# Mutating a minibinder against a DUF86 protein

The target is a DUF86 domain-containing protein from Candidatus Uhrbacteria. Its binding site spans several helices and adjoining loops, mixing hydrophobic side chains with polar and charged ones.

Target sequence: MASKSDDLYIEHILEASDQIIHYVDGLDWQDFIQDRKTHDACIRQIEIIGEAAKRLSNNCTNAVDLPWKEITGTRDFLIHNYAEVDLRSLWTTIQEDIPVLKERLNNFLIGKTYL

Starting binder, 63 residues: DLYEDFLEALRQSDVDEDDIESVRAFMREFLRERGLASSGGPNGAWYQLSLMMKFKEYLKAKQ

Computed backbone of the complex, before any changes:
């Protein structure tokens, strides 16, 4: 059973995900690799996602099929090593996995509302 | 440990660890073979991001 604090942390994750999508909107890979301000902004939002994910209950993380260990571990790594980010992997995460993250967390929230 | 398993697999391959594109391709296949993308999760991009960051730190430490 998810708690009310899970809802708060999910909202933080969704907001950070929306910011990432906004930051990269209209960019291609060549644009992305040349835009340091956008890299740094996306990295910060990934850190926020990982931090909020660390606060989620096991009930939530067991119910939502996402790679939570990797998501939270990315935040722990980035706070000391942001300069070592592999931009290709970051780009792929933003393009492929951030939308899935949003979808699954939104579905989890919707599933709670009228059950 | 997934990273330690990856590093061991890489060392036993013919992949040149200084060729980052070859390492990236090997890593993608390493993850696929372990069913991480097939567990109903994402395409494995979170796993690859995590492993690549650790690997880049490893390469830097070798210097």
């Amino acid at each position: 059973m998810a708690s009310k604090s899970d809802d708060l942390y999910i909202e933080h994750i969704l907001e950070a995900s929306d910011q990432i999508i906004h930051y990269v909107d209209g960019l291609d890979w060549q644009d992305f690799i040349q835009d340091r301000k956008t890299h740094d902004a996306c990295i910060r939002q990934i850190e926020i996602i990982g931090e909020a994910a660390k606060r989620l209950s096991n009930n939530c993380t067991n119910a939502v099929d996402l790679p939570w260990k990797e998501i939270t571990g990315t935040r722990d790594f980035l706070i000391h090593n942001y300069a070592e980010v592999d931009l290709r992997s970051l780009w792929t995460t933003i393009q492929e996995d951030i939308p899935v993250l949003k979808e699954r967390l939104n579905n989890f929230l919707i599933g709670k509302t009228y059950l | 440990d997934l990273y330690e398993d990856f590093l061991e697999a890489l060392r036993q391959s013919d992949v040149d660890e200084d060729d980052i594109e070859s390492v990236r391709a090997f890593m993608r296949e390493f993850l696929r073979e372990r069913g991480l993308a097939s567990s109903g999760g994402p395409n494995g991009a979170w796993y690859q991001l995590s492993l690549m960051m650790k690997f880049k730190e490893y390469l830097k430490a070798k210097q």

Nothing here was measured: all structures and outcomes are computed predictions.

The binder initially meets the target mainly through its third helix. Each mutant is built on the current lead and compared with it, beginning with the starting binder. Mutated residues always belong to the binder, and the partners they touch belong to the target.

## 1. G40N+P42T+L49N+E57T

Q: G40 hydrogen-bonds through its backbone to R104, P42 grazes D97 and R104, L49 rests against S89 and L90, and E57 lies on F77. What happens when all four change?

A: Predicted binding is reduced, and the mutant cannot be placed reliably on the target. Putting a polar amide beside L90 may contribute, but no mutation is tested alone.

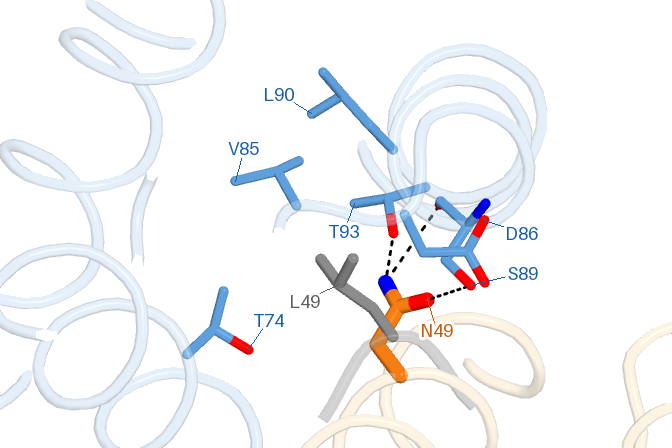
L49N near target S89 and L90, with the old side chain gray, the new one orange and target residues blue. Each close-up shows one of several predicted models, with close polar atoms joined by dashes; the text goes by what most predictions agree on, which may be fewer bonds.

## 2. E57R

Q: E57 lies against F77. What does reversing its charge do?

A: Predicted binding is essentially unchanged. R57 keeps the F77 contact and hydrogen-bonds to N81, while binder S50 loses E70. The position seems indifferent to the sign of its charge, and the starting binder remains the lead.

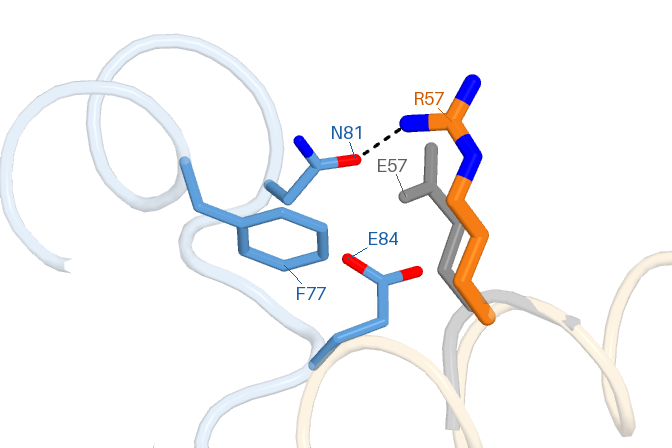
E57R with target F77, N81 and E84.

## 3. L2A+R24W+M53Q

Q: L2 brushes E70, R24 forms a salt bridge with D86 and touches R88, and M53 contacts F77 and L78. How does replacing them play out?

A: The mutant has reduced predicted binding and no dependable docking arrangement. Tryptophan cannot form the D86 salt bridge, which is one possible cause.

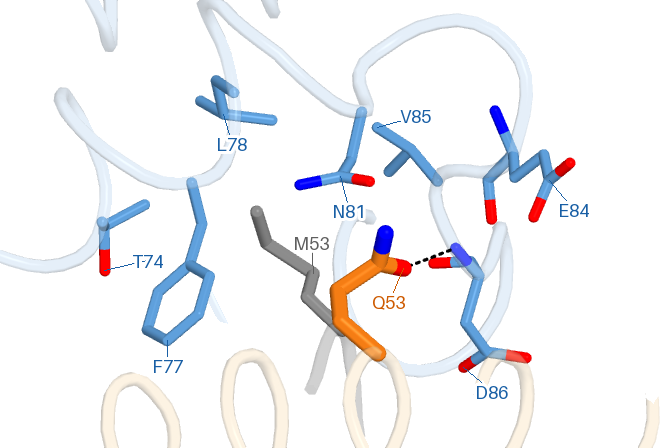
M53Q near target F77, L78 and V85.

## 4. A45V+Y47I+Q48R+E57S

Q: A45 sits against T92, T93 and D97, Y47 covers P67 and E70, Q48 skims S89, and E57 touches F77. What follows from these substitutions?

A: Predicted binding is reduced, with the binder's placement uncertain. The backbone at 45 approaches closely enough to hydrogen-bond to T93 and D97, so branched valine may crowd it, though the other mutations could also matter.

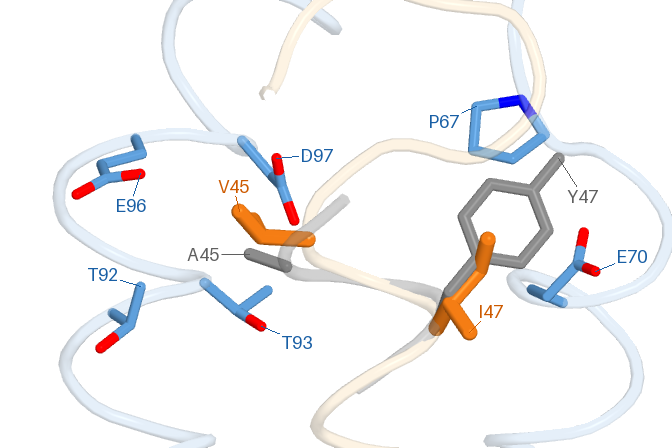
A45V and Y47I near target P67, E70, T93 and D97.

## 5. N43F+S50Y+M53Q+K54H

Q: N43 hydrogen-bonds to E96, S50 touches E70, M53 contacts F77 and L78, and K54 just reaches F77. How does this combination fare?

A: Predicted binding is improved, and the mutant becomes the current lead. F43 spreads over L66, P67, D97, V100 and L101, with a backbone hydrogen bond to D97. Y50 covers E70, G73 and F77, and H54 also meets F77. Q53 touches F77 and V85 and hydrogen-bonds to the D86 backbone. The new rings plausibly bury surface that the smaller residues left exposed, but the gain belongs to the set.

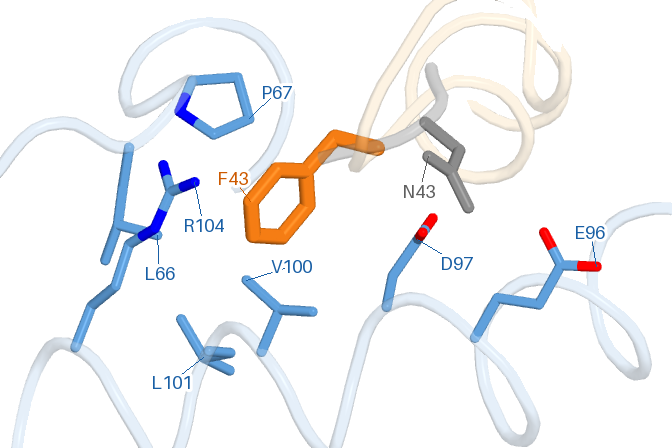
N43F with target L66, P67, D97, V100 and L101.

## 6. A45G

Q: In the current lead, A45 touches T92 and T93 and makes a backbone hydrogen bond to T93. What does removing its methyl group do?

A: This single mutation improves predicted binding and is carried forward. The G45 backbone bonds to both T93 and D97, and binder W46 now reaches target I49, although it loses a hydrogen bond to T74. Glycine probably lets the helix settle closer.

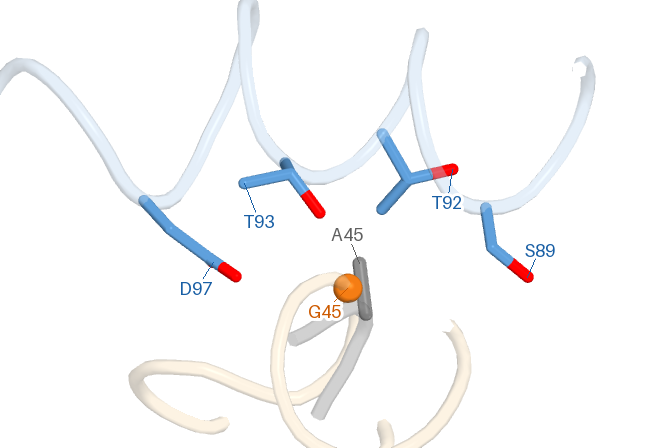
A45G beside target T92, T93 and D97.

## 7. D1S

Q: D1 has formed a salt bridge with K69. What is the effect of serine here?

A: Predicted binding stays about the same, so the lead keeps D1. S1 only brushes K69. A salt bridge at a flexible chain end probably contributes little, since water competes for both charges.

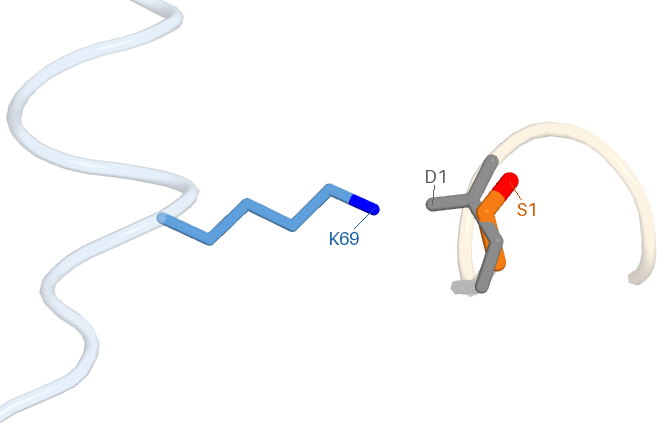
D1S with target K69.

## 8. S39H+F43T+Q48N+Q53V

Q: S39 grazes E96, F43 covers the patch from P67 to L101, Q48 skims S89, and Q53 touches F77 and V85 while bonding to the D86 backbone. What do these replacements bring?

A: They reduce predicted binding. T43 retains only P67, V53 only F77, and H39 has no lasting partner. N48 gains a hydrogen bond to S89, apparently too little to offset the lost coverage.

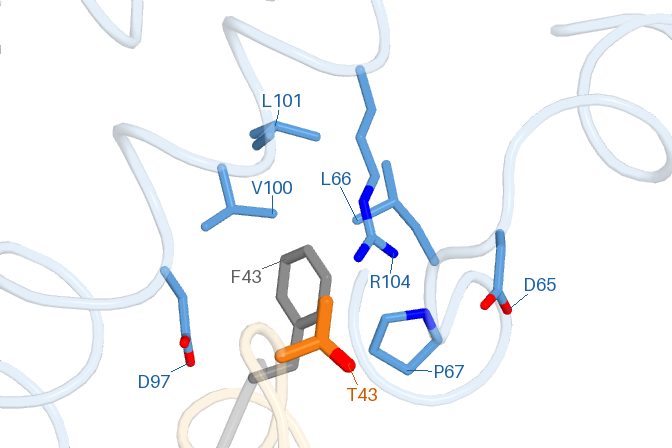
F43T near target L66, P67, V100 and L101.

## 9. M27A

Q: M27, in the second helix, has no persistent target contact. How does shortening it affect the prediction?

A: Predicted binding is effectively unchanged, and the mutation is not kept. A27 also stays clear of the target, which probably explains the tolerance.

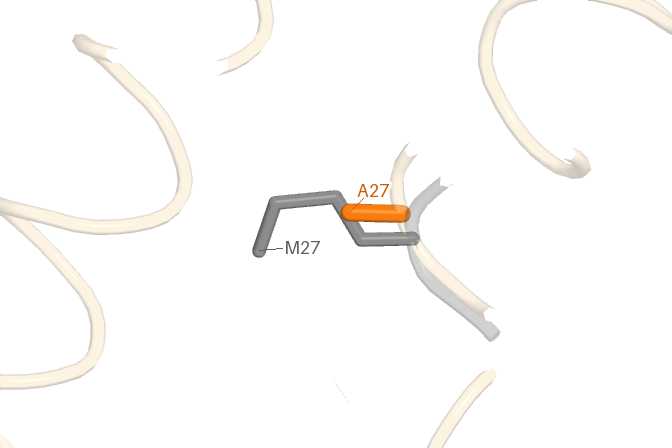
M27A, with no target residue close enough to draw.

## 10. K60R

Q: K60 lightly touches N81. What happens with another positive side chain?

A: There is no appreciable change in predicted binding, and K60 stays. R60 leans on Y82, but this contact at the interface's edge seems to add little.

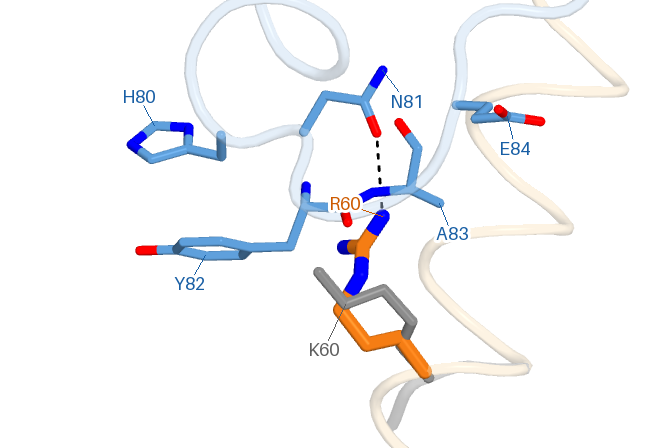
K60R near target N81 and Y82.

## 11. F43N+W46L+Y50S+H54K

Q: F43 covers its hydrophobic patch, and W46 sits among target I46, I49, I71, T93, I98 and L101. Y50 spans E70, G73 and F77, and H54 touches F77. What results from exchanging these rings?

A: Predicted binding is greatly reduced. N43 keeps just P67 and its backbone bond to D97, while L46 no longer reaches target I46, I49, I98 or L101. S50 scarcely meets E70, and K54 loses F77. The combined loss of buried surface is the likely cause.

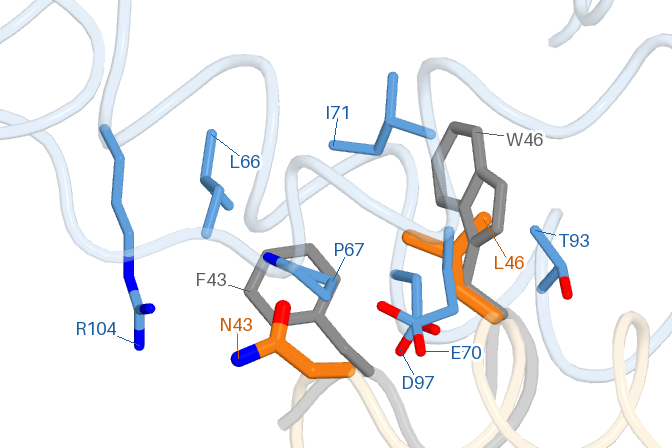
W46L and F43N near target P67, I71, T93 and D97.

## 12. G40N+G41S+E57A

Q: Loop residues G40 and G41 make no lasting target contact, and E57 lies on F77. How does this mutant compare?

A: Predicted binding is improved, making this the current lead. N40 and S41 remain off the target and A57 still touches F77, so the contacts do not explain the gain. Replacing glycines might stiffen the loop, but that is conjecture.

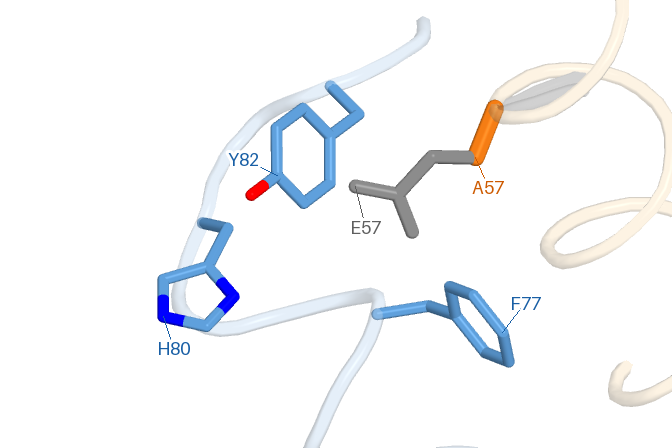
E57A near target F77, H80 and Y82.

## 13. G45L+Q48A+M52H+K60L

Q: The G45 backbone bonds to T93 and D97, Q48 touches S89, M52 rests on D86, and K60 grazes Y82. What comes of changing them together?

A: A large reduction in predicted binding follows, and no trustworthy complex emerges. Leucine probably cannot fit where even alanine does less well than glycine, although G45L is not isolated.

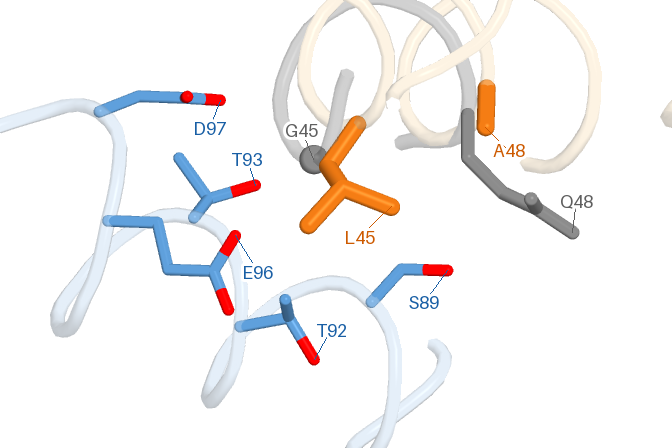
G45L and Q48A near target S89, T93 and D97.

## 14. F43N+G44S+Q48F+L49F

Q: F43 covers L66, P67, V100 and L101, and G44 brushes D97. Q48 touches S89, while L49 contacts T74, S89 and L90. What does this redistribution of rings do?

A: Predicted binding is sharply reduced. N43 loses V100 and L101, S44 and F48 find no new partners, and F49 adds V85. Binder W46 loses its backbone bonds to T93 and D97, suggesting that the helix sits less snugly.

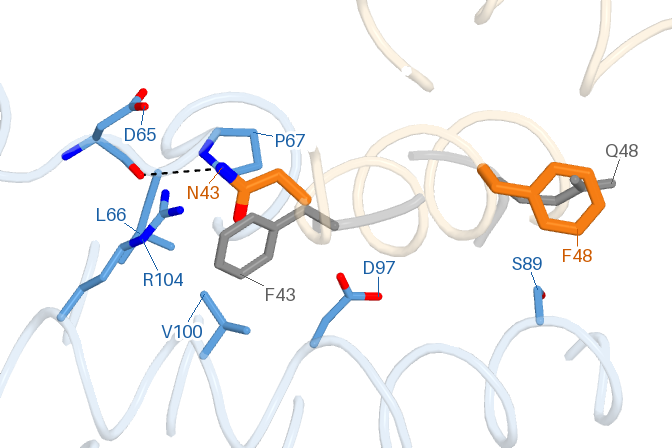
F43N and Q48F near target L66, P67 and S89.

## 15. F43S+G44R+H54V+K60M

Q: F43 occupies the patch beside P67, G44 skims D97, H54 touches F77, and K60 brushes Y82. Where do these mutations leave the design?

A: The result is reduced predicted binding. R44 forms a salt bridge with E96, V54 keeps F77, and M60 grazes N81. S43 holds only P67, and the new charge pair apparently cannot make up for the missing ring.

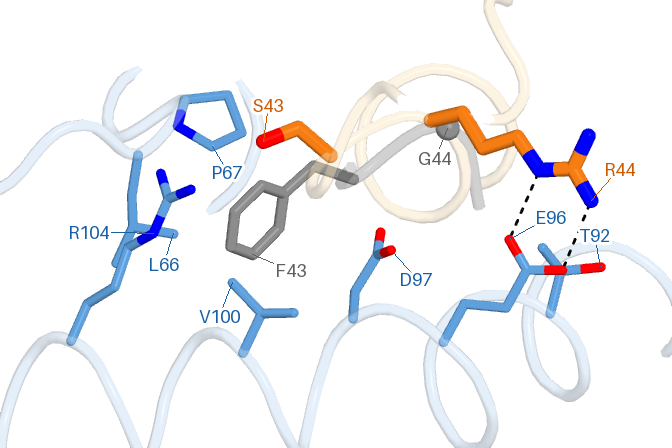
F43S and G44R near target P67, E96 and V100.

## 16. D1S+Q12A+W46F

Q: D1 pairs with K69, Q12 has no regular partner, and W46 reaches into the target's isoleucine-rich pocket. How does this trio perform?

A: Predicted binding is much reduced. S1 and A12 make no lasting contact. F46 keeps I71, L101 and both backbone bonds but misses target I46, I49 and I98. Shallower filling of the pocket may contribute, though the contacts alone cannot establish that.

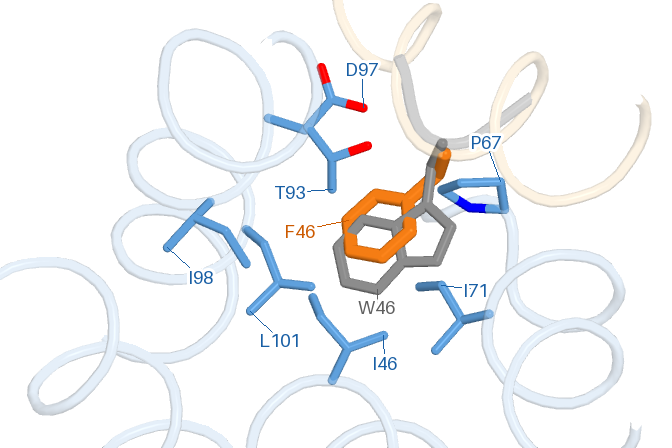
W46F near target I46, I71, I98 and L101.

## 17. Q48Y+Y50L+M52R+Q53V

Q: Q48 touches S89, Y50 covers E70, G73 and F77, and M52 rests on D86. Q53 contacts V85 and bonds to the D86 backbone. What is the net effect?

A: Predicted binding is reduced by a wide margin. Y48 still meets S89, and R52 gains a salt bridge with D86 as binder R24 loses its own. L50 touches E70 and T74 but leaves G73 and F77, while V53 meets F77 and cannot make glutamine's hydrogen bond. The losses at 50 and 53 plausibly outweigh the additions.

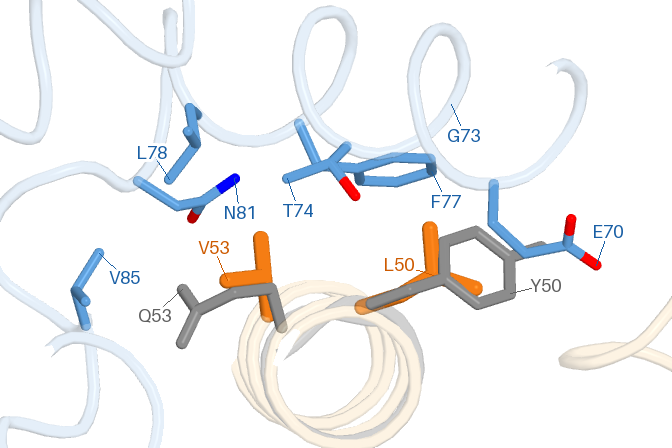
Q53V and Y50L near target E70, G73, F77 and V85.

## 18. D1S+Q12A+W46F+K56L

Q: D1 pairs with K69, Q12 lies off the target, and W46 fills its pocket. K56 touches A83 and bonds to the E84 backbone. What happens when K56L joins the mutations of mutant 16?

A: Predicted binding is about unchanged from the current lead, which stays in place. F46 again misses the deeper isoleucines but now touches P67, and L56 keeps only A83. K56L is the sole difference from mutant 16, yet its contacts do not explain the recovery. Tryptophan at 46 thus appears replaceable in some backgrounds.

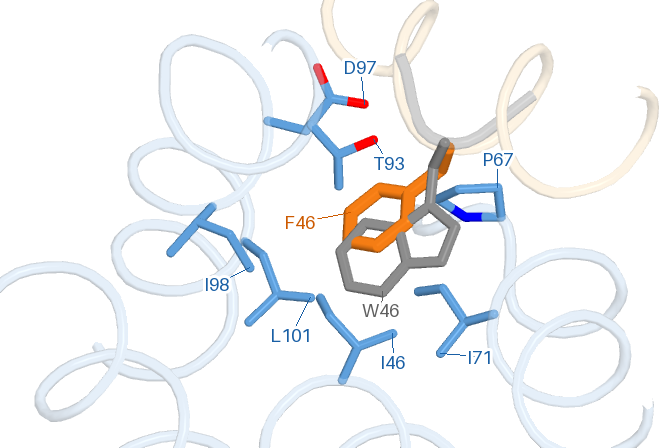
W46F with target P67, I71, T93 and L101.

## 19. H54W

Q: H54 lies against F77. What does a larger ring do?

A: This mutation reduces predicted binding. W54 still touches only F77, so the extra bulk finds no new partner, and the contacts give no clear reason for the decline.

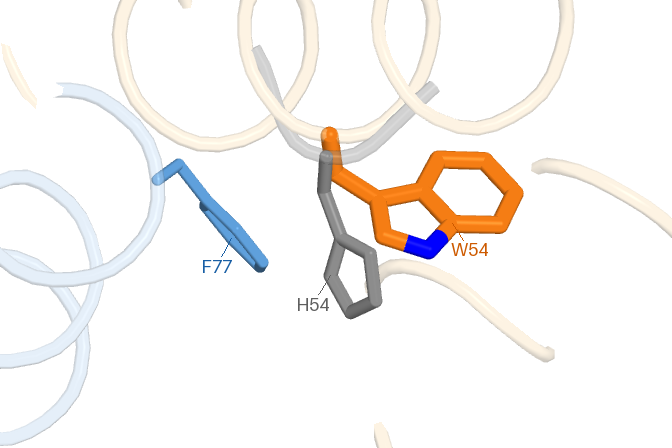
H54W with target F77.

## What the target wants

The best design is mutant 12, carrying G40N+G41S+N43F+A45G+S50Y+M53Q+K54H+E57A. Its predicted binding is greatly improved over the start, and its interface is modelled with confidence.

Final binder: DLYEDFLEALRQSDVDEDDIESVRAFMREFLRERGLASSNSPFGGWYQLYLMQHFKAYLKAKQ

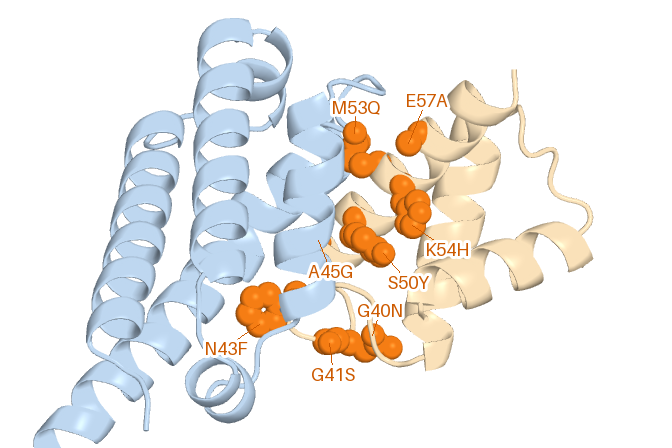
The final complex, with the target pale blue, the binder pale orange and side chains that differ from the start as orange spheres.

The predictions favor an interface carried by the binder's third helix and the loop before it. Position 43 suits phenylalanine, covering target L66, P67, V100 and L101. Position 45 suits glycine, whose backbone meets target T93 and D97. Tryptophan at 46 reaches deepest into the hydrophobic pocket, although phenylalanine is tolerated alongside K56L.

Further along, the favored design has Y47 on target P67, L49 against L90, Y50 across G73 and F77, and Q53 bonding to the D86 backbone. Binder H54 and A57 also meet F77. Most of these preferences come from combined mutations and remain inferences.

The predictions argue against small polar residues at 43, bulk at 45, tryptophan at 54, and giving up Y50 and Q53 together. Charge changes at the edges matter little here, and added salt bridges do not appear to compensate for lost close packing.